Side-chain changes in a minibinder against a PadR family regulator

The binder covers a patch of helices and adjoining loops on a PadR family transcriptional regulator from Eubacteriales. This surface combines tyrosines, a run of small residues and several charged side chains. The structures and binding effects described here all come from computation, and none has been measured.

Target sequence: MGRTANSGALTESIFYILLRLHSPAHGYALMKDIAQMTDDRLNLGAGSLYGALDTLQKRGWIKALDEYPQDRKKEYIITDTGKEFFERDLVRLEEMLQNAKKVKEAANENYR

Starting binder sequence: GIEALFAEFYALQAIPNPTEAHFDEMYRLTARQLEAAGDDESDRNRASGVADFLEGYVEDHRNQ

The predicted pose of the binder on its target:
Amino acid sequence: MGRTANSGALTESIFYILLRLHSPAHGYALMKDIAQMTDDRLNLGAGSLYGALDTLQKRGWIKALDEYPQDRKKEYIITDTGKEFFERDLVRLEEMLQNAKKVKEAANENYR
Amino acid sequence: GIEALFAEFYALQAIPNPTEAHFDEMYRLTARQLEAAGDDESDRNRASGVADFLEGYVEDHRNQ
């Protein structure tokens, strides 16, 4: 069993940061791609983004890639530990979705 | 405080067609953020990150 903050849930920002970092990205690209993935619903400010990246690095969930070609920005990538926490949250989200579908189907069958 | 400086940066970040004057203000904000961070390691990491972010941001928007 993994340990997480009480609910075990990732925040939405952490979820999308970890999702996007399954492939390498620098911070500006990360912000852009998350905005695009969410149709501009989630627009991370640079300060918030780097606060989250600092926290995730300290947890060992992401790492900075230290070897960069001269013309590339510092990039980040998810670690094996980060993937474990991400997958646990996916399981939680799938459970929530299936339970919601089940309840909504039952409610539709009870016309009151 | 530093949170206000990050908020100011965010407001400029949201401008759809930034000008060179906007870029200049953003650069000044990153310097102020580093100064405001003082000895706090997390604040210094955030401020350094925002400065690096700004380089990518400016590069992207100048070519528009």

The 64-residue binder meets the target with its first and third helices. Each mutant is built on the current lead, meaning the best design so far, and is compared with it.

How does E55R/Y57F change affinity for the target?

Prediction: It probably raises it. Both positions lie in the binder's third helix. Position 55 has no steady contact with the target as either glutamate or arginine, and the ring at 57 rests against target Y28 with or without its hydroxyl. These contacts do not explain the gain, and this mutant alone cannot tell us which change is responsible. Both are carried forward in the current lead.

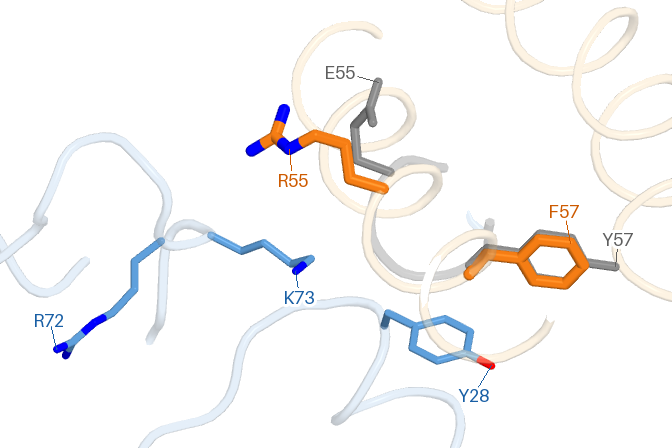
E55R and Y57F near target Y28, R72 and K73, with old side chains in gray, new ones in orange and target residues in blue. Dashes in these pictures mark polar contacts in a single prediction; only those that persist from model to model count as bonds in the text.

Suppose Y10D were present. Would the binder become a poorer one?

Prediction: No, a better one. In the first helix, the tyrosine lies against target G45. Aspartate keeps that contact and adds hydrogen bonds to the backbone of target A46, G47 and S48, and to the S48 side chain. A short carboxylate suits the exposed backbone NH groups at the start of a helix, which likely explains the gain. Binder R46 also gains a hydrogen bond to the target G47 backbone and binder V50 reaches target Y50, although binder N45 loses its bond to target D54. Y10D joins the current lead.

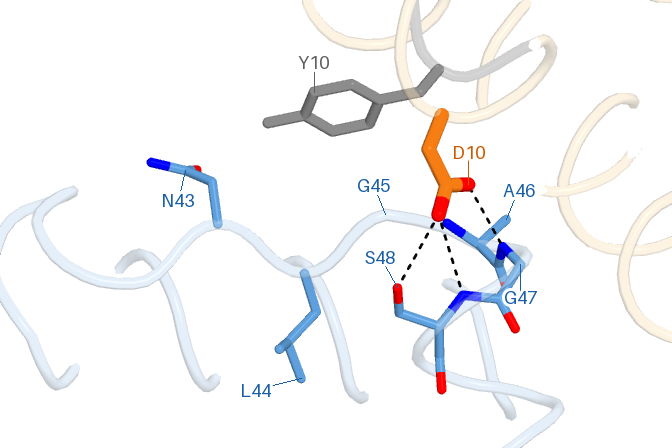
Y10D beside the target stretch from N43 to S48.

Is the binder improved by F53Y?

Prediction: It appears not; binding worsens greatly. From the third helix, F53 nestles among target Y28, M31, A46, L49 and Y50. Tyrosine loses L49 and Y50, while binder V50 and F57 also lose contacts. The added hydroxyl probably fits poorly in this largely nonpolar pocket and displaces the ring. F53 stays.

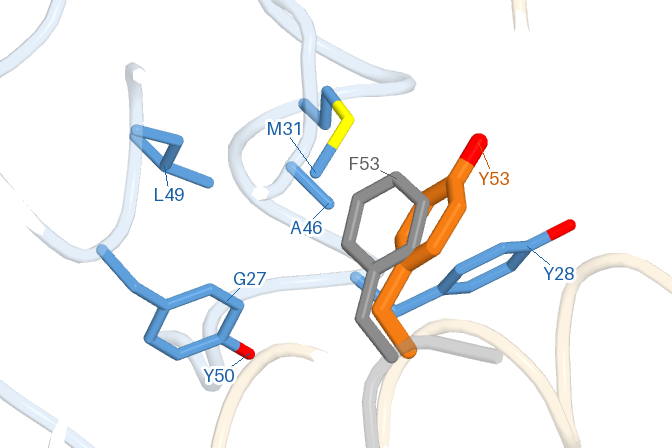
F53Y among target G27, Y28, M31, A46, L49 and Y50.

Does the R46Y mutant bind the target more tightly than the current lead?

Prediction: No; binding is much weaker. The arginine, in the third helix, lies along target Y50 and G51 and hydrogen-bonds to the G47 backbone. Tyrosine keeps these contacts and adds a bond to the G51 backbone, but binder S42 loses its bond to target K58. The stiff ring may shift the helix, or the positive charge may be missed. R46 is retained.

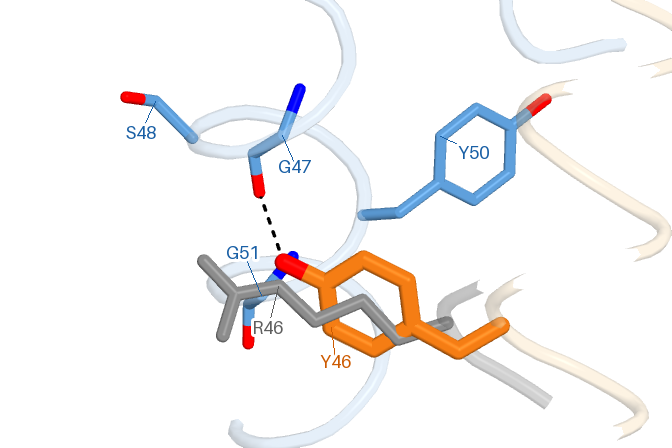
R46Y with target G47, S48, Y50 and G51.

What does Q13S do to affinity?

Prediction: It probably lowers it sharply. Glutamine reaches from the first helix to hydrogen-bond with the backbone of target L44 and A46, and touches G45. Serine is polar too, but it seems too short to span the gap and makes no steady contact. Binder R46, V50 and F53 lose some packing as well. The current lead keeps Q13.

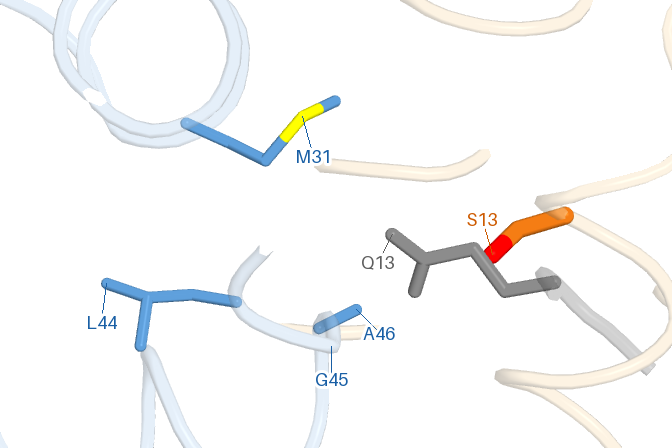
Q13S facing target M31, L44, G45 and A46.

Suppose the binder carried G56D. Would it bind less well?

Prediction: No, it would bind better. Glycine in the third helix only grazes target Y28. Aspartate settles against Y28 and K73 and forms a salt bridge with that lysine. The gain plausibly comes from filling an empty spot with a complementary charge, and replacing glycine may also steady the helix. G56D enters the current lead.

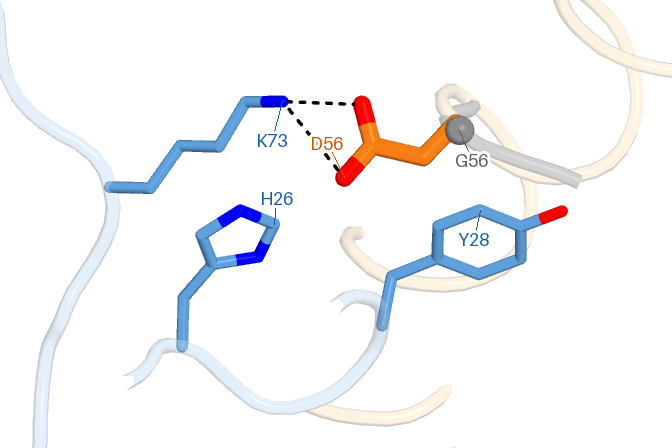
G56D near target H26, Y28 and K73.

Does F9V improve the binder?

Prediction: It appears not; binding worsens. The phenylalanine in the first helix covers target A46, which valine hardly reaches. Binder Q13 loses its hydrogen bond to target L44. Binder R46 gives up its bond to target G47 and its contact with Y50, moving against D54 instead. The ring may therefore help hold neighboring contacts in place. F9V is dropped.

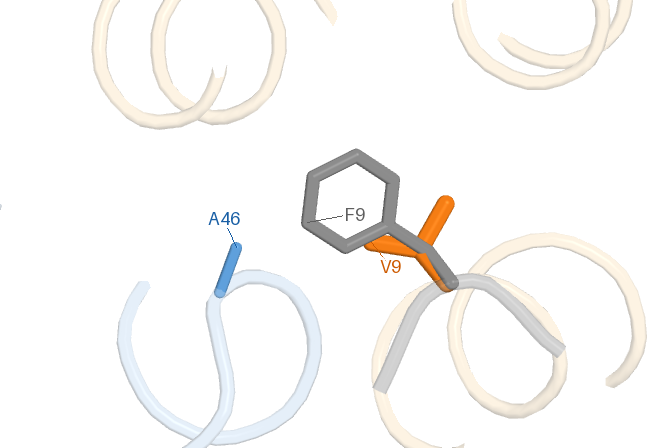
F9V next to target A46.

Is binding tighter with F57Y than in the current lead?

Prediction: No, it is essentially unchanged. Restoring the starting tyrosine leaves the packing against target Y28 intact, so the hydroxyl seems to matter little. This hints that E55R supplied the gain from E55R/Y57F, although the binder has changed elsewhere since then. F57 remains.

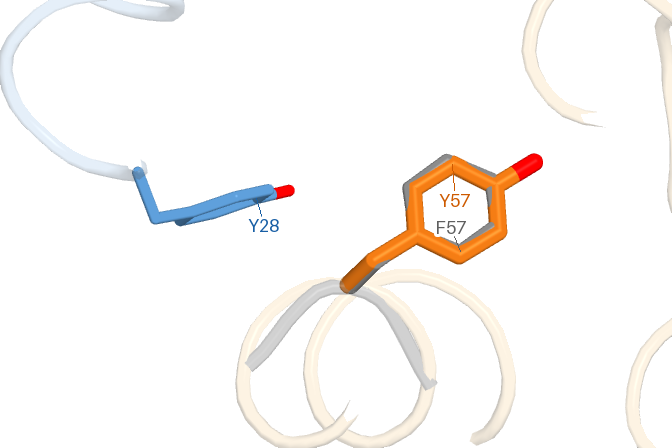
F57Y against target Y28.

How does F9L affect affinity?

Prediction: It probably lowers it a great deal. Leucine is larger than valine, yet it too scarcely touches target A46, and binder Q13 and R46 lose the same contacts as before. Neither aliphatic side chain seems to match the reach of the flat ring. The contacts do not show why leucine fares worse than valine. F9 stays.

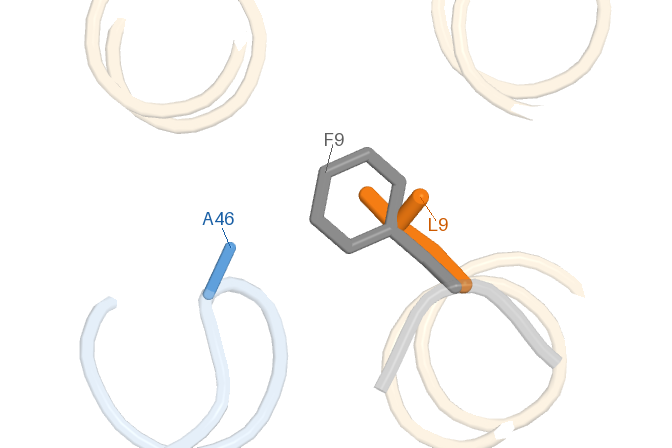
F9L next to target A46.

Suppose R46K/D56E were present. Would the binder be poorer for it?

Prediction: No, about as good as before. Lysine gives up arginine's contacts with target G47 and G51, but stays against Y50 and touches D54. Glutamate preserves the packing on target Y28 and K73 and the salt bridge. Both changes conserve charge, which may be why the pair is tolerated, though their separate effects could offset each other. The current lead stands.

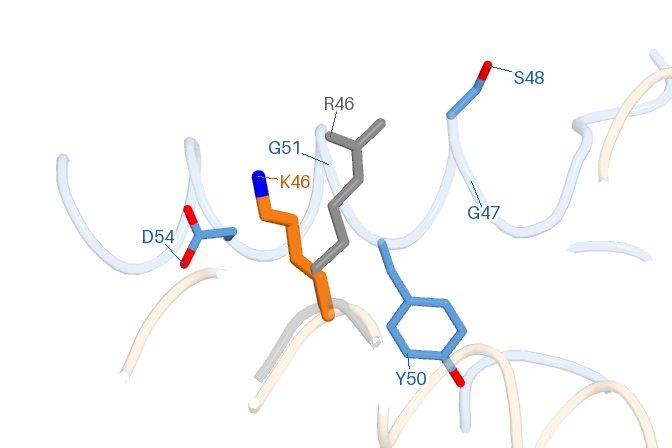
R46K with target G47, S48, Y50, G51 and D54.

Is the binder improved by R46H/F57H?

Prediction: It appears not; binding worsens. Histidine at 46 hydrogen-bonds to the backbone of target G47 and G51 and still lies against Y50 and G51. Histidine at 57 keeps the packing on target Y28 and adds a hydrogen bond to it. The contacts give no clear reason for the loss, and neither change can be singled out. The result does fit a preference at 46 for a flexible, positive side chain over a ring. Neither change is kept.

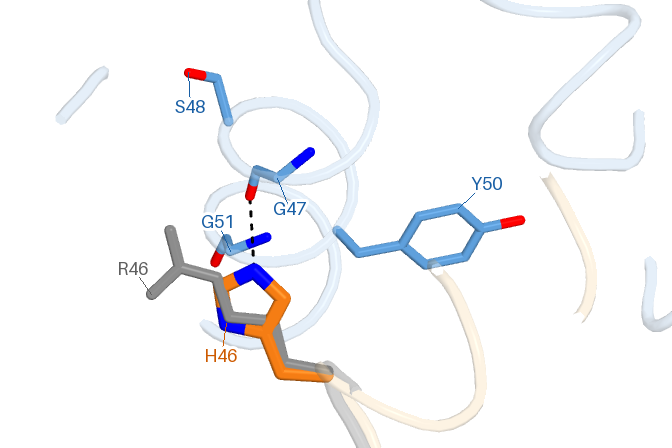
R46H with target G47, S48, Y50 and G51.

Does the S42L mutant hold the target more tightly than the current lead?

Prediction: No, binding is about the same. Serine in the third helix hydrogen-bonds to target D54 and K58, while leucine simply packs against both. The new packing may make up for the lost bonds, or those bonds may be worth little in competition with water. S42 stays.

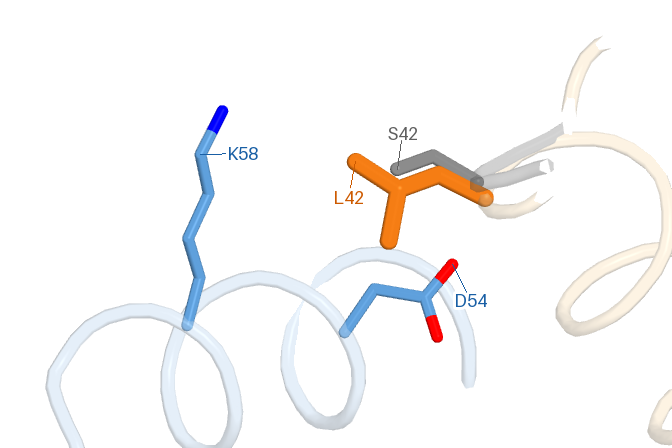
S42L beside target D54 and K58.

How does S42H/V50L change affinity?

Prediction: It probably lowers it substantially. Histidine touches target D54 and K58 but hydrogen-bonds only to D54. In the middle of the third helix, leucine keeps valine's contacts with target A46 and Y50 and extends to G47. Binder F6 and R46 both lose their hold on that glycine. Crowding by leucine is a plausible cause, but the histidine may contribute too. The pair is discarded.

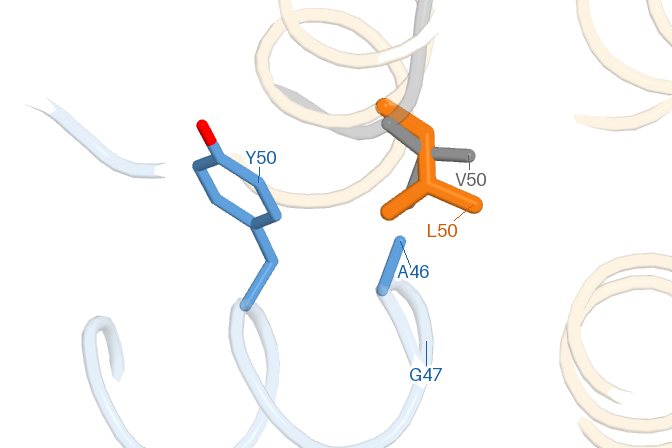
V50L among target A46, G47 and Y50.

Suppose F53L were introduced. Would the binder become a poorer one?

Prediction: Yes, a poorer one. Leucine still touches target Y28, M31, A46 and Y50, but loses the ring's contacts with G27 and L49. Binder Q13 gains a contact with target M31 and loses its bond to L44. Leucine seems to underfill the pocket, whereas tyrosine brings an unsuitable hydroxyl to it. F53 is retained.

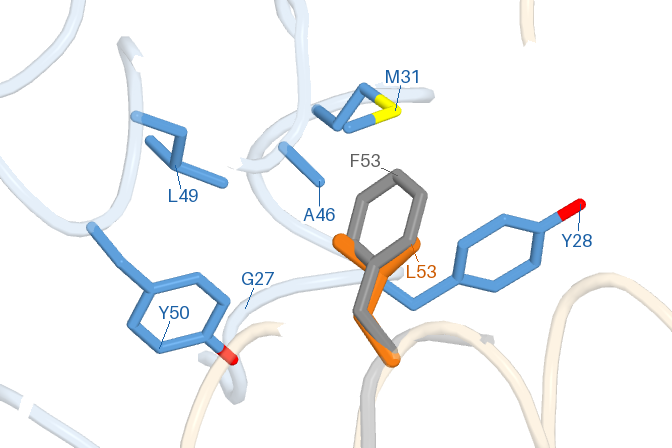
F53L among target G27, Y28, M31, A46, L49 and Y50.

Does G49V make a better binder?

Prediction: It appears not; binding worsens. This glycine in the third helix only brushes target Y50. Valine packs against that tyrosine, but binder S42 loses its hydrogen bond to target D54. Since S42L does without that bond at no evident cost, the likelier trouble is a branched side chain nudging the helix away from the target. G49 stays.

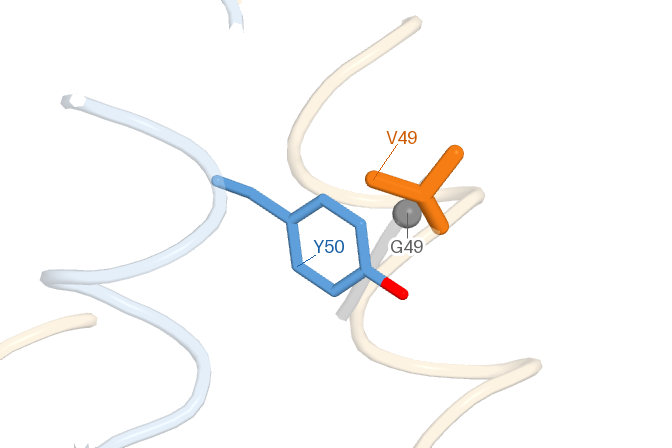
G49V facing target Y50.

Does the D10Q/R46Y mutant bind more tightly than the current lead?

Prediction: No; binding is far weaker. The model cannot place this binder on the target with confidence, so its contacts are uncertain. Glutamine is longer and uncharged, and may not reproduce aspartate's hydrogen bonds to target A46, G47 and S48. However, R46Y is already very damaging alone, so the cost of D10Q is unknown. Neither change is adopted.

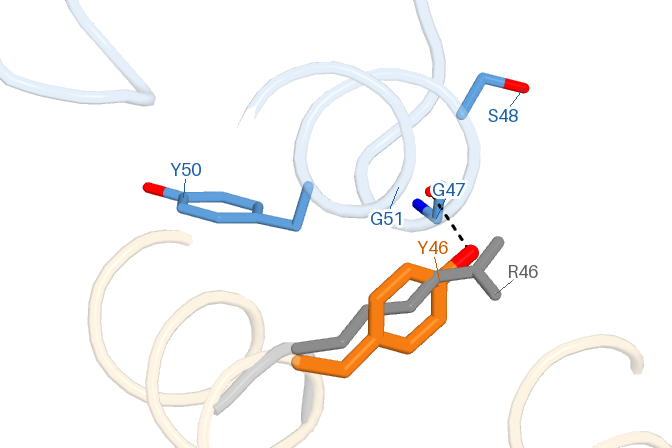
R46Y, from the D10Q/R46Y mutant, with target G47, S48, Y50 and G51.

What does F6N/D60K do to affinity?

Prediction: It probably lowers it sharply. Asparagine in the first helix still touches target G47, though with less nonpolar surface than phenylalanine. Late in the third helix, lysine keeps a hydrogen bond to target Y28 but loses aspartate's packing there and its salt bridge to K32. Binder Q13, R46 and F53 also lose contacts. Repulsion from target K32 and the loss of the ring could each play a part. The current lead is unchanged.

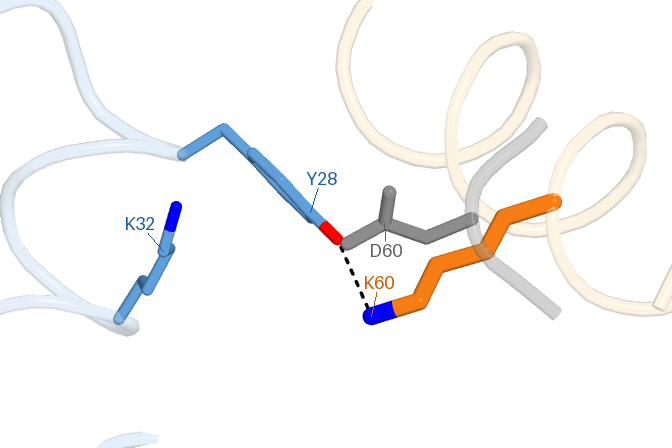
D60K near target Y28 and K32.

The best design overall carries Y10D/E55R/G56D/Y57F. It is predicted to bind far better than the starting binder, and its interface is modelled with confidence.

Final binder sequence: GIEALFAEFDALQAIPNPTEAHFDEMYRLTARQLEAAGDDESDRNRASGVADFLRDFVEDHRNQ

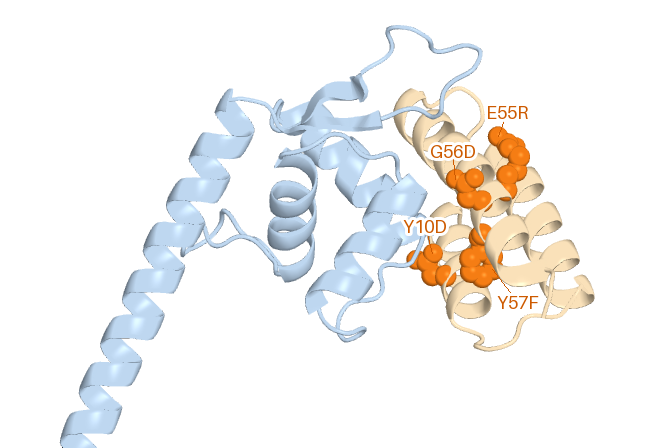
The final complex, with the target in pale blue, the binder in pale orange and side chains that differ from the start as orange spheres.

The predictions favor a binder that grips the target backbone from L44 to S48, using a short acidic side chain at binder position 10 and a glutamine's reach at 13. They favor phenylalanine at 9 over target A46, and at 53 in the pocket formed by target Y28, M31, A46, L49 and Y50. Binder position 46 does best with a flexible, positive side chain along target Y50, and 56 with an acid facing target K73. Either phenylalanine or tyrosine serves at 57, and either serine or leucine at 42. Binder F6, V50, R55 and D60 are worth keeping, though they are changed only in pairs.

The predictions argue against aliphatic replacements at binder positions 9 and 53, a hydroxyl on the ring at 53, tyrosine at 46, serine at 13 and valine at 49. More tentatively, they also disfavor extra bulk at binder position 50 and a positive charge facing target K32.